# A Minibinder on the Helices and Loops of a Truncated Hemoglobin

A tryptophan, with its broad indole ring, is the most distinctive residue of this site on a group 1 truncated hemoglobin from Myxococcia. It shares a helix with a histidine and an arginine, and a nearby loop presents a threonine and an isoleucine. A 93-residue minibinder lies across this surface, meeting it mainly with its third and fourth helices.

Target sequence: MSDFQSLGGEETLRPIIRSFIDRVYNDTIIGFFFMSIDKEQLIQREFEFAAQHLGAPITYTGTPIAQAHQKHPINNGHFHRRMWLLEQTLREHHVDEAIIERWLAHNKAFLKAVTNGMDCQD

Starting binder sequence: SRLLEEMLRFFRRELGEEESEYAEELMELLEELVEEAEEVGEEDAEEFAEEARFFIELAKFVEYAKEQGVSNEDIAKLFIPSIRNFLERIRRR

Modelled complex:
């Protein structure tokens, strides 16, 4: 059984993603970077990204958000702030610890792939 | 304003050991924020409690980020735009 199915499928995941994006959008530290992005479009992209990594039969159709809307250099600080907000959201929704760990691990792997192709060399 | 001064001391201690133009810029912005807050005045107990919770949350994130291996420079780079934007809003009223 995939983590997507264990979590409760789309009906469970979508509210979690909206809660996460609300938190990111309103974050005092990184919310500024997202002010020009349509919130509903961001929610849909994050839903597809999460669902795919959780094992749902969904193909991610968008450009990675970090690459599409770059107004400031992407670095470890930005990504780890996003990860920190995600973890808090998942715990607030009582997501199983094992699912949280795999979810965060998938995001860390994505960071390594993105930073190899990004403008930040440090 | 006292809470903001403790926030400045915390960031100076945790981020100021690194010789970085970004850490220095962050310290200057935080000092400006303390100065602006003194001009406005804040004696509201509820507002003070909200500031305390915000500072605690930021301190926890800084500790988390350092444990994850995020450099002090990258932490400073992350905070500078938000602090600058906040200062601009205060100055406009």
């Amino acid at each position: 059984m995939s983590d997507f199915q264990s979590l409760g499928g789309e009906e469970t995941l979508r509210p979690i993603i909206r809660s996460f994006i609300d938190r990111v959008y309103n974050d005092t530290i990184i919310g500024f970077f997202f002010m020009s992005i349509d919130k509903e479009q961001l929610i849909q992209r994050e839903f597809e990204f999460a669902a795919q990594h959780l094992g749902a039969p969904i193909t991610y159709t968008g450009t990675p958000i970090a690459q599409a809307h770059q107004k400031h250099p992407i670095n470890n600080g930005h990504f780890h702030r996003r990860m920190w907000l995600l973890e808090q959201t998942l715990r607030e929704h009582h997501v199983d610890e094992a699912i949280i760990e795999r979810w965060l691990a998938h995001n860390k792997a994505f960071l390594k792939a993105v930073t190899n192709g990004m403008d930040c060399q440090d | 304003s006292r809470l903001l001064e403790e926030m400045l001391r915390f960031f100076r201690r945790e981020l100021g050991e690194e010789e970085s133009e970004y850490a220095e810029e962050l310290m200057e912005l935080l000092e400006e924020l303390v100065e602006e807050a003194e001009e406005v005045g804040e004696e509201d107990a509820e507002e003070f409690a909200e500031e305390a919770r915000f500072f605690i949350e930021l301190a926890k994130f800084v500790e988390y980020a350092k444990e994850q291996g995020v450099s002090n420079e990258d932490i400073a780079k992350l905070f500078i735009p938000s602090i600058r934007n906040f200062l601009e809003r205060i100055r406009r009223r």

Every structure and outcome here is computed, and none has been confirmed by experiment. Each mutant is made from and compared with the parent sequence, the best design up to that point.

## 1. Glycine in place of Tyr64

The binder's Tyr64, on helix 3, rests against the target's His80 and Trp84. Set against the parent sequence, the glycine mutant is predicted to be a weaker binder. It has no reliably modelled position on the target, probably because nothing remains to cover those two rings. Tyrosine stays.

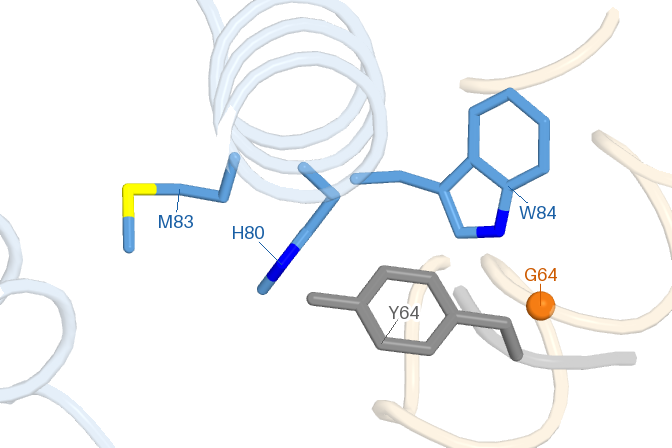
Glycine in place of Tyr64 near the target's His80, Met83 and Trp84, with the old side chain gray, the new residue orange and the target's residues blue. Only one of the repeated predictions is pictured each time, with dashes for its possible hydrogen bonds; a bond that most other predictions lack is treated as absent in the text.

## 2. Histidine in place of Asn85

On helix 4, the binder's Asn85 touches the target's Phe32. For predicted binding, histidine here is probably a wash. The new ring keeps no steady contact with the target, which suggests that the original contact contributes little. The mutation is not kept.

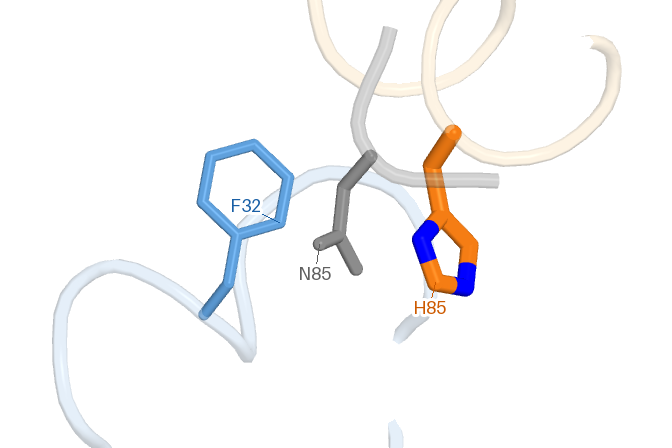
Histidine in place of Asn85, beside the target's Phe32.

## 3. Isoleucine in place of Leu78

Leu78, on the binder's helix 4, nestles among the target's Ile29, Gly77 and His78. Introduce isoleucine and the predicted result is a decline in binding. The binder's placement becomes uncertain. Since the two side chains are isomers, shape is the likely cause: isoleucine branches closer to the backbone and may fit this spot poorly. Leucine stays.

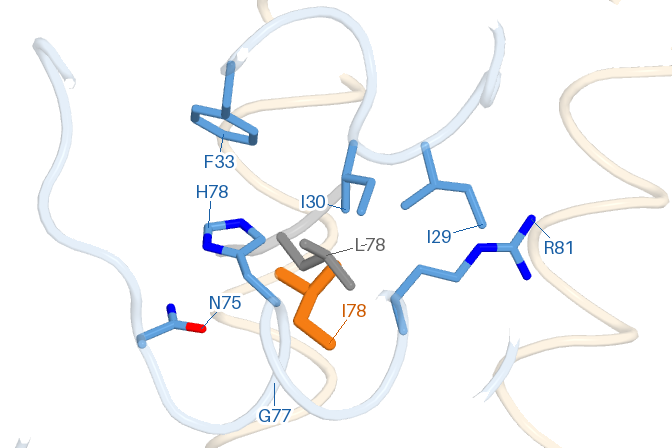
Isoleucine in place of Leu78, among target residues including Ile29, Gly77 and His78.

## 4. Phenylalanine in place of Leu58

The binder's Leu58, on helix 3, leans on the target's Ile29. If it becomes phenylalanine, the complex is expected to form about as readily. The ring meets the same isoleucine, apparently offering an equivalent nonpolar surface. The parent sequence stands.

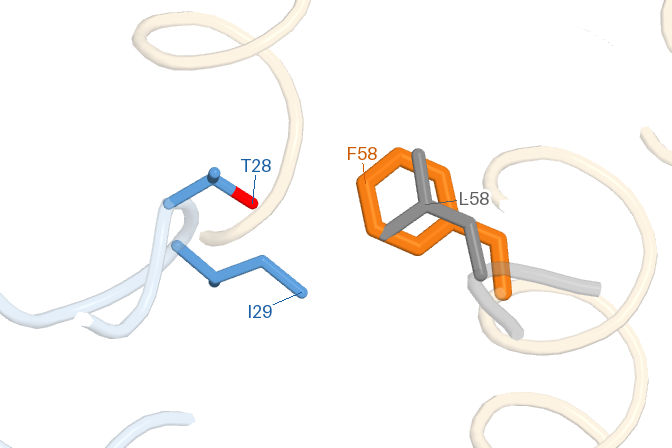
Phenylalanine in place of Leu58, near the target's Thr28 and Ile29.

## 5. Tyrosine in place of Val70

Val70, in a binder loop, touches the target's Asn76 and His80. Tyrosine renders the binder neither more nor less potent in predicted binding.

The new side chain lies against the target's His80 and hydrogen-bonds to it, but the binder's Tyr64 and Gln68 lose their packing there. The binder's Asp74 shifts from the target's Asn75 to a hydrogen bond with Asn76, and binder Pro81 reaches target Phe33. Gains and losses seem to cancel, and valine is retained.

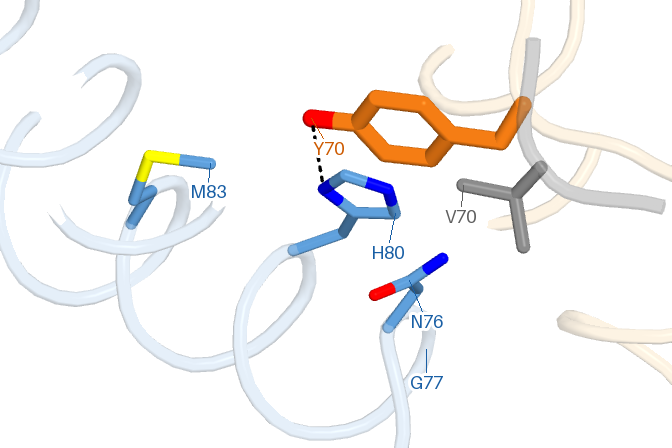
Tyrosine in place of Val70, near the target's Asn76, Gly77, His80 and Met83.

## 6. Valine in place of Tyr64

This mutation puts a small, branched side chain where the binder's Tyr64 meets the target's His80 and Trp84. It is predicted to be unfavorable for binding, and no dependable binding mode emerges. Taken with the glycine mutant, this suggests that the position needs tyrosine's reach or flat ring, beyond simple hydrophobicity. Tyr64 remains.

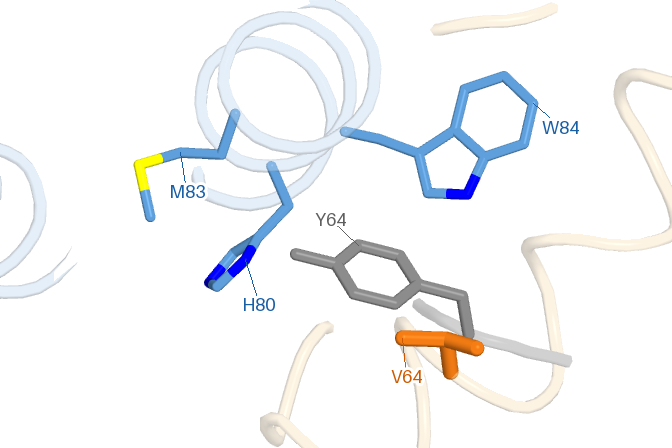
Valine in place of Tyr64, overlaid on the parent's pose near the target's His80, Met83 and Trp84.

## 7. Leucine in place of Phe54

The binder's Phe54, on helix 3, lies against the target's Thr28. Compared with the parent sequence, the leucine mutant is a stronger binder in the prediction. Leucine only grazes the threonine, so the contacts do not explain the gain, though a smaller side chain may let neighboring residues settle better. This mutant becomes the parent sequence.

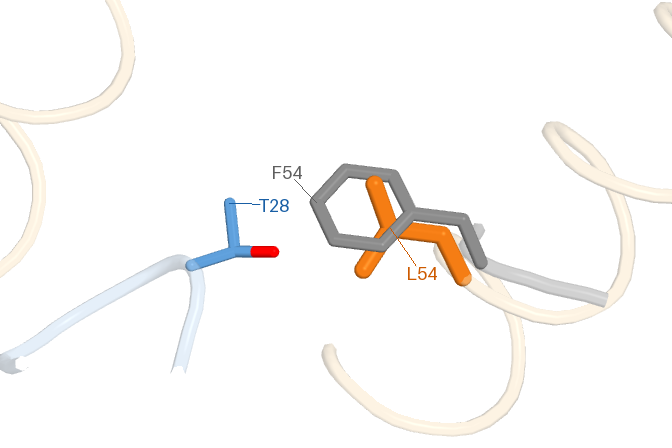
Leucine in place of Phe54, beside the target's Thr28.

## 8. Valine in place of Leu58, methionine in place of Tyr64 and Gln68, tryptophan in place of Phe79

The binder's Leu58 and Phe79 both touch the target's Ile29. Binder Tyr64 covers target His80 and Trp84, and binder Gln68 also meets His80. The computed verdict on these mutations is a probable, and large, impairment. The mutant cannot be placed with confidence. Losing Tyr64 is a plausible contributor, given the single mutants, but no one change can be blamed. None is kept.

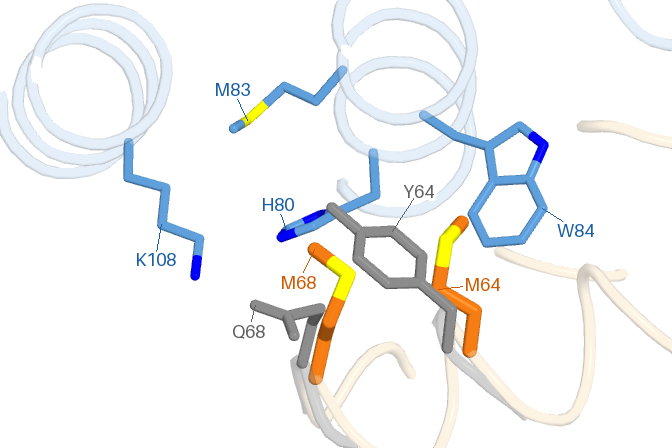
Methionine in place of Tyr64 and Gln68, overlaid on the parent's pose near the target's His80, Trp84 and Lys108.

## 9. Aspartate in place of Glu57, tyrosine in place of Phe61 and Phe79, lysine in place of Leu78

The binder's Glu57 forms a salt bridge with the target's Arg81 and a hydrogen bond with Trp84, while binder Phe61 lies against target His80, Arg81 and Trp84. The binder's Leu78 and Phe79 meet the target's Ile29, with Leu78 also touching Gly77 and His78.

Introduce all four mutations and predicted binding declines steeply, leaving no trustworthy pose. Burying lysine's charge in the leucine's place could be costly, and aspartate may be too short for the salt bridge, but the effects cannot be separated. The parent sequence stands.

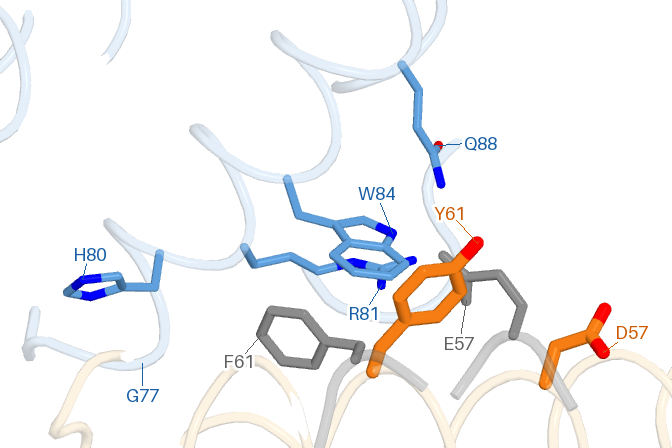
Tyrosine in place of Phe61 and aspartate in place of Glu57, overlaid on the parent's pose near the target's His80, Arg81 and Trp84.

## 10. Proline in place of Glu57, isoleucine in place of Tyr64, glutamine in place of Lys77, phenylalanine in place of Leu78

The binder's Glu57 bonds to the target's Arg81 and Trp84, and its Tyr64 covers target His80 and Trp84. Binder Lys77 brushes target Asn75, and binder Leu78 sits against target Ile29, Gly77 and His78.

With these mutations, the complex is expected to form far less readily, and its geometry is unresolved. Proline may disrupt helix 3, and both Tyr64 and Leu78 have already proved sensitive alone, so several causes are possible. The set is dropped.

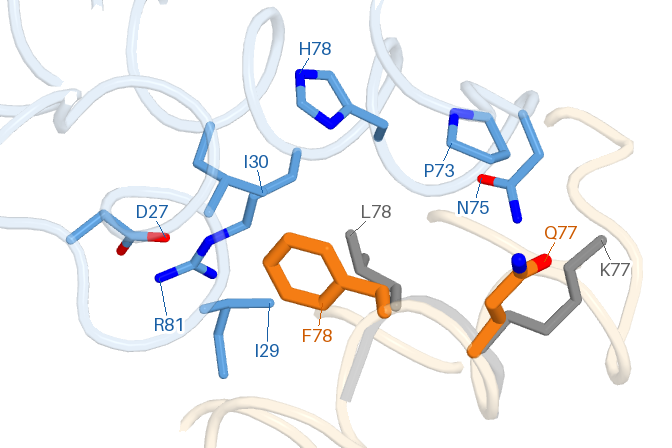
Phenylalanine in place of Leu78 and glutamine in place of Lys77, overlaid on the parent's pose near the target's Ile29, Asn75 and His78.

## 11. Glutamine in place of Glu57, leucine in place of Lys60, valine in place of Tyr64, lysine in place of Gln68

Along helix 3, the binder's Glu57, Lys60 and Tyr64 all touch the target's Trp84. Binder Glu57 also pairs with target Arg81, and binder Tyr64 and Gln68 meet target His80.

These mutations render the binder far less potent in predicted binding, with no settled position on the target. Valine at position 64 was unfavorable alone, and removing the charge that pairs with the arginine may add to the damage. None is carried forward.

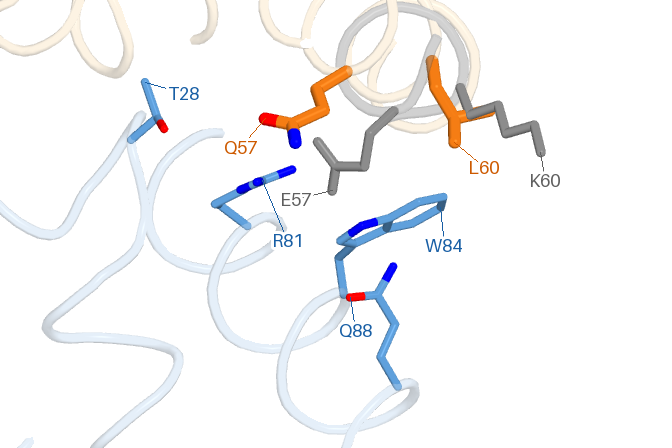
Glutamine in place of Glu57 and leucine in place of Lys60, overlaid on the parent's pose near the target's Arg81 and Trp84.

## 12. Methionine in place of Leu58

The binder's Leu58 contacts the target's Ile29. Methionine here is predicted to be favorable for binding.

It keeps that contact while the surrounding interface shifts. The binder's Asp74 gains packing and a hydrogen bond with the target's Asn76, and binder Pro81 reaches target Phe33. Meanwhile the binder's Glu57 loses its hydrogen bond to the target's Trp84, binder Lys60 leaves the same ring, and binder Val70 leaves target Asn76. A flexible, unbranched chain may allow a fit that leucine and phenylalanine do not. Met58 joins the parent sequence.

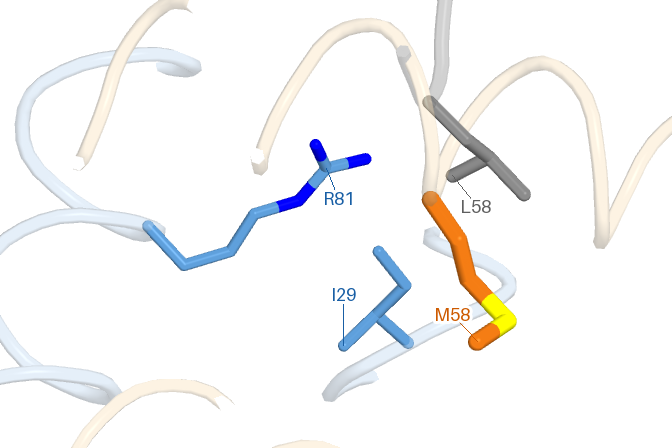
Methionine in place of Leu58, near the target's Ile29 and Arg81.

## 13. Glutamate in place of Gln68

In this parent sequence, the binder's Gln68 hydrogen-bonds to the target's Lys108. Set against it, the glutamate mutant is predicted to be an equivalent binder. Glutamate forms a salt bridge with that lysine and touches the target's His80, but the cost of stripping water from a charge may offset the attraction. Glutamine stays.

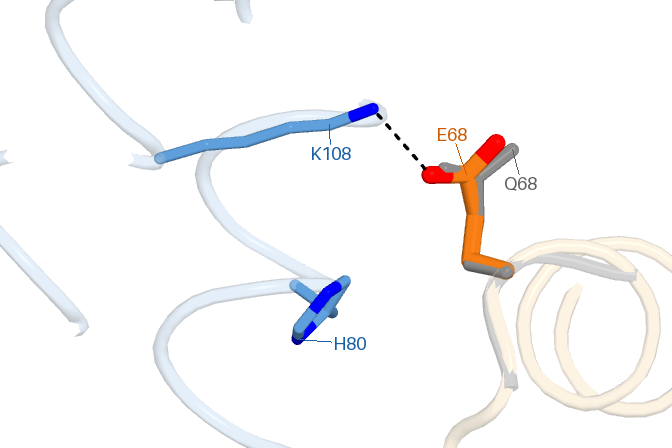
Glutamate in place of Gln68, near the target's His80 and Lys108.

## 14. Glutamate in place of Phe61, glycine in place of Gln68, leucine in place of Phe79, arginine in place of Asn85

The binder's Phe61 rests on the target's His80 and Arg81, and its Gln68 bonds to target Lys108. Binder Phe79 and Asn85 touch target Ile29 and Phe32, respectively. The modelled effect of this set is probably a severe impairment. No credible arrangement of the complex is found. Trading a central aromatic ring for a charge is one suspect, although the other mutations may share responsibility. The parent sequence is unchanged.

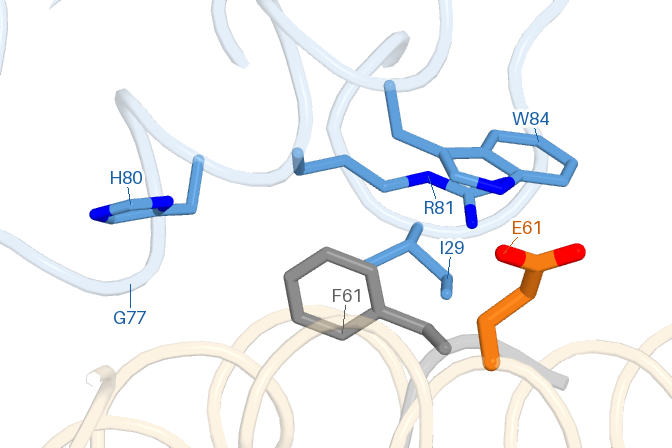
Glutamate in place of Phe61, overlaid on the parent's pose near the target's His80, Arg81 and Trp84.

## 15. Alanine in place of Val40

Val40, on the binder's helix 2, has no steady contact with the target. Introduce alanine and the prediction is an improvement in binding. Alanine makes no steady contact either, and binder Pro81 loses one with target Phe32, so the contacts offer no explanation. Alanine's preference for helices may steady the binder's own fold. The mutation is carried forward.

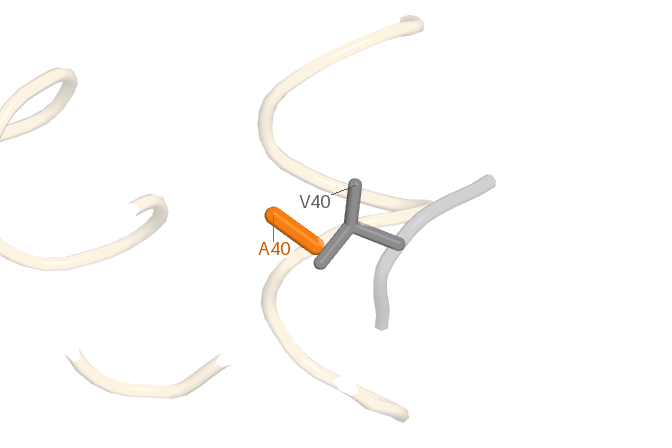
Alanine in place of Val40, with no target residue near enough to be drawn.

## 16. Histidine in place of Arg53 and Asn85, threonine in place of Glu63, alanine in place of Ser82

The binder's Arg53 skims the target's Thr28, and its Glu63 makes no lasting target contact. Binder Ser82 touches target Ile29 and hydrogen-bonds to its backbone, while binder Asn85 meets target Phe32. If the binder takes all four mutations, its complex is expected to form more readily.

The binder's His53 now rests on the target's Thr28, Ala82 keeps the Ile29 contact without the hydrogen bond, and His85 lies against Phe32. Binder Thr63 has no steady partner. Closer packing along this target segment may be responsible, but no single mutation can be credited, and histidine at position 85 was neutral alone in the starting design. All four enter the parent sequence.

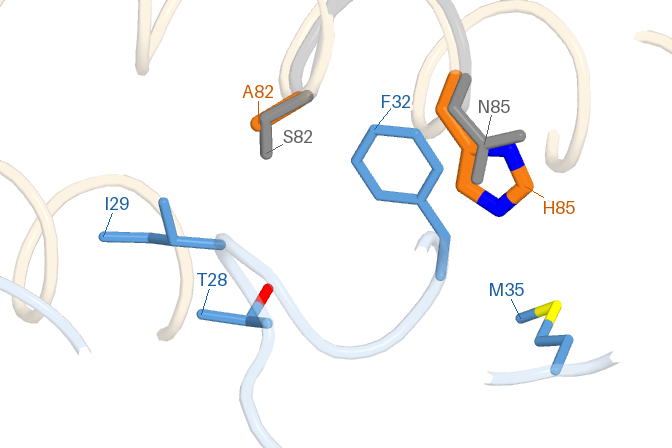
Alanine in place of Ser82 and histidine in place of Asn85, near the target's Thr28, Ile29, Phe32 and Met35.

## 17. Aspartate in place of Glu19

Glu19 sits in a binder loop without steady target contact. Aspartate renders the binder neither more nor less potent, as modelled. It keeps the charge and likewise has no lasting partner on the target, which probably explains the indifference. Glutamate stays.

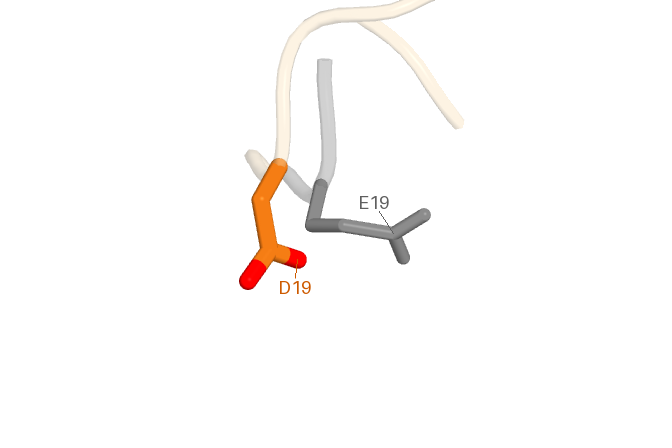
Aspartate in place of Glu19, with no target residue within drawing range.

## What this target asks of a binder

The best design is mutant 16, which carries Ala40, His53, Leu54, Met58, Thr63, Ala82 and His85. It is predicted to bind far better than the starting design, with a confidently modelled interface.

Final binder sequence: SRLLEEMLRFFRRELGEEESEYAEELMELLEELVEEAEEAGEEDAEEFAEEAHLFIEMAKFVTYAKEQGVSNEDIAKLFIPAIRHFLERIRRR

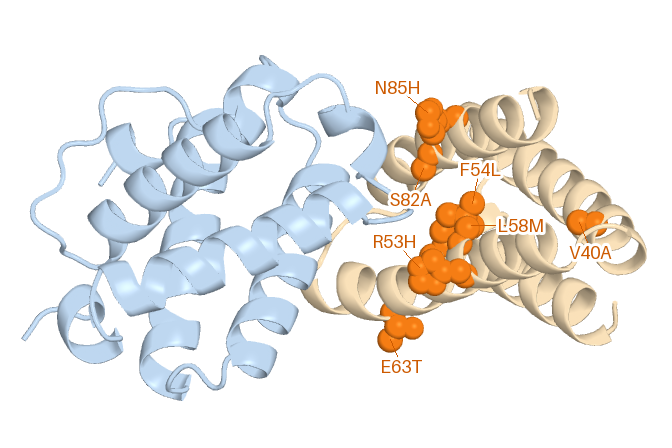
The final complex, with the target pale blue, the binder pale orange and the side chains that differ from the start as orange spheres.

The predictions favor aromatic cover for the target's His80 and Trp84, supplied by the binder's Tyr64 and Phe61, with binder Glu57 paired to target Arg81. The evidence is firmest for Tyr64, since the other two were changed only in groups.

Around the target's Ile29, they favor a nonpolar cluster from the binder: flexible methionine at 58, leucine at 78, phenylalanine at 79 and alanine at 82, the last two untested singly. Beside the target's Thr28, leucine is preferred to phenylalanine at binder position 54, with His53 alongside.

The margins appear more tolerant. The binder's Asp74 hydrogen-bonds to the target's Asn76, and glutamine or glutamate at binder position 68 serves target Lys108 about equally. Binder position 70 accepts valine or tyrosine, and position 85 asparagine or histidine.

The predictions argue against small side chains at binder position 64, isoleucine at 78, and replacing several central contacts at once.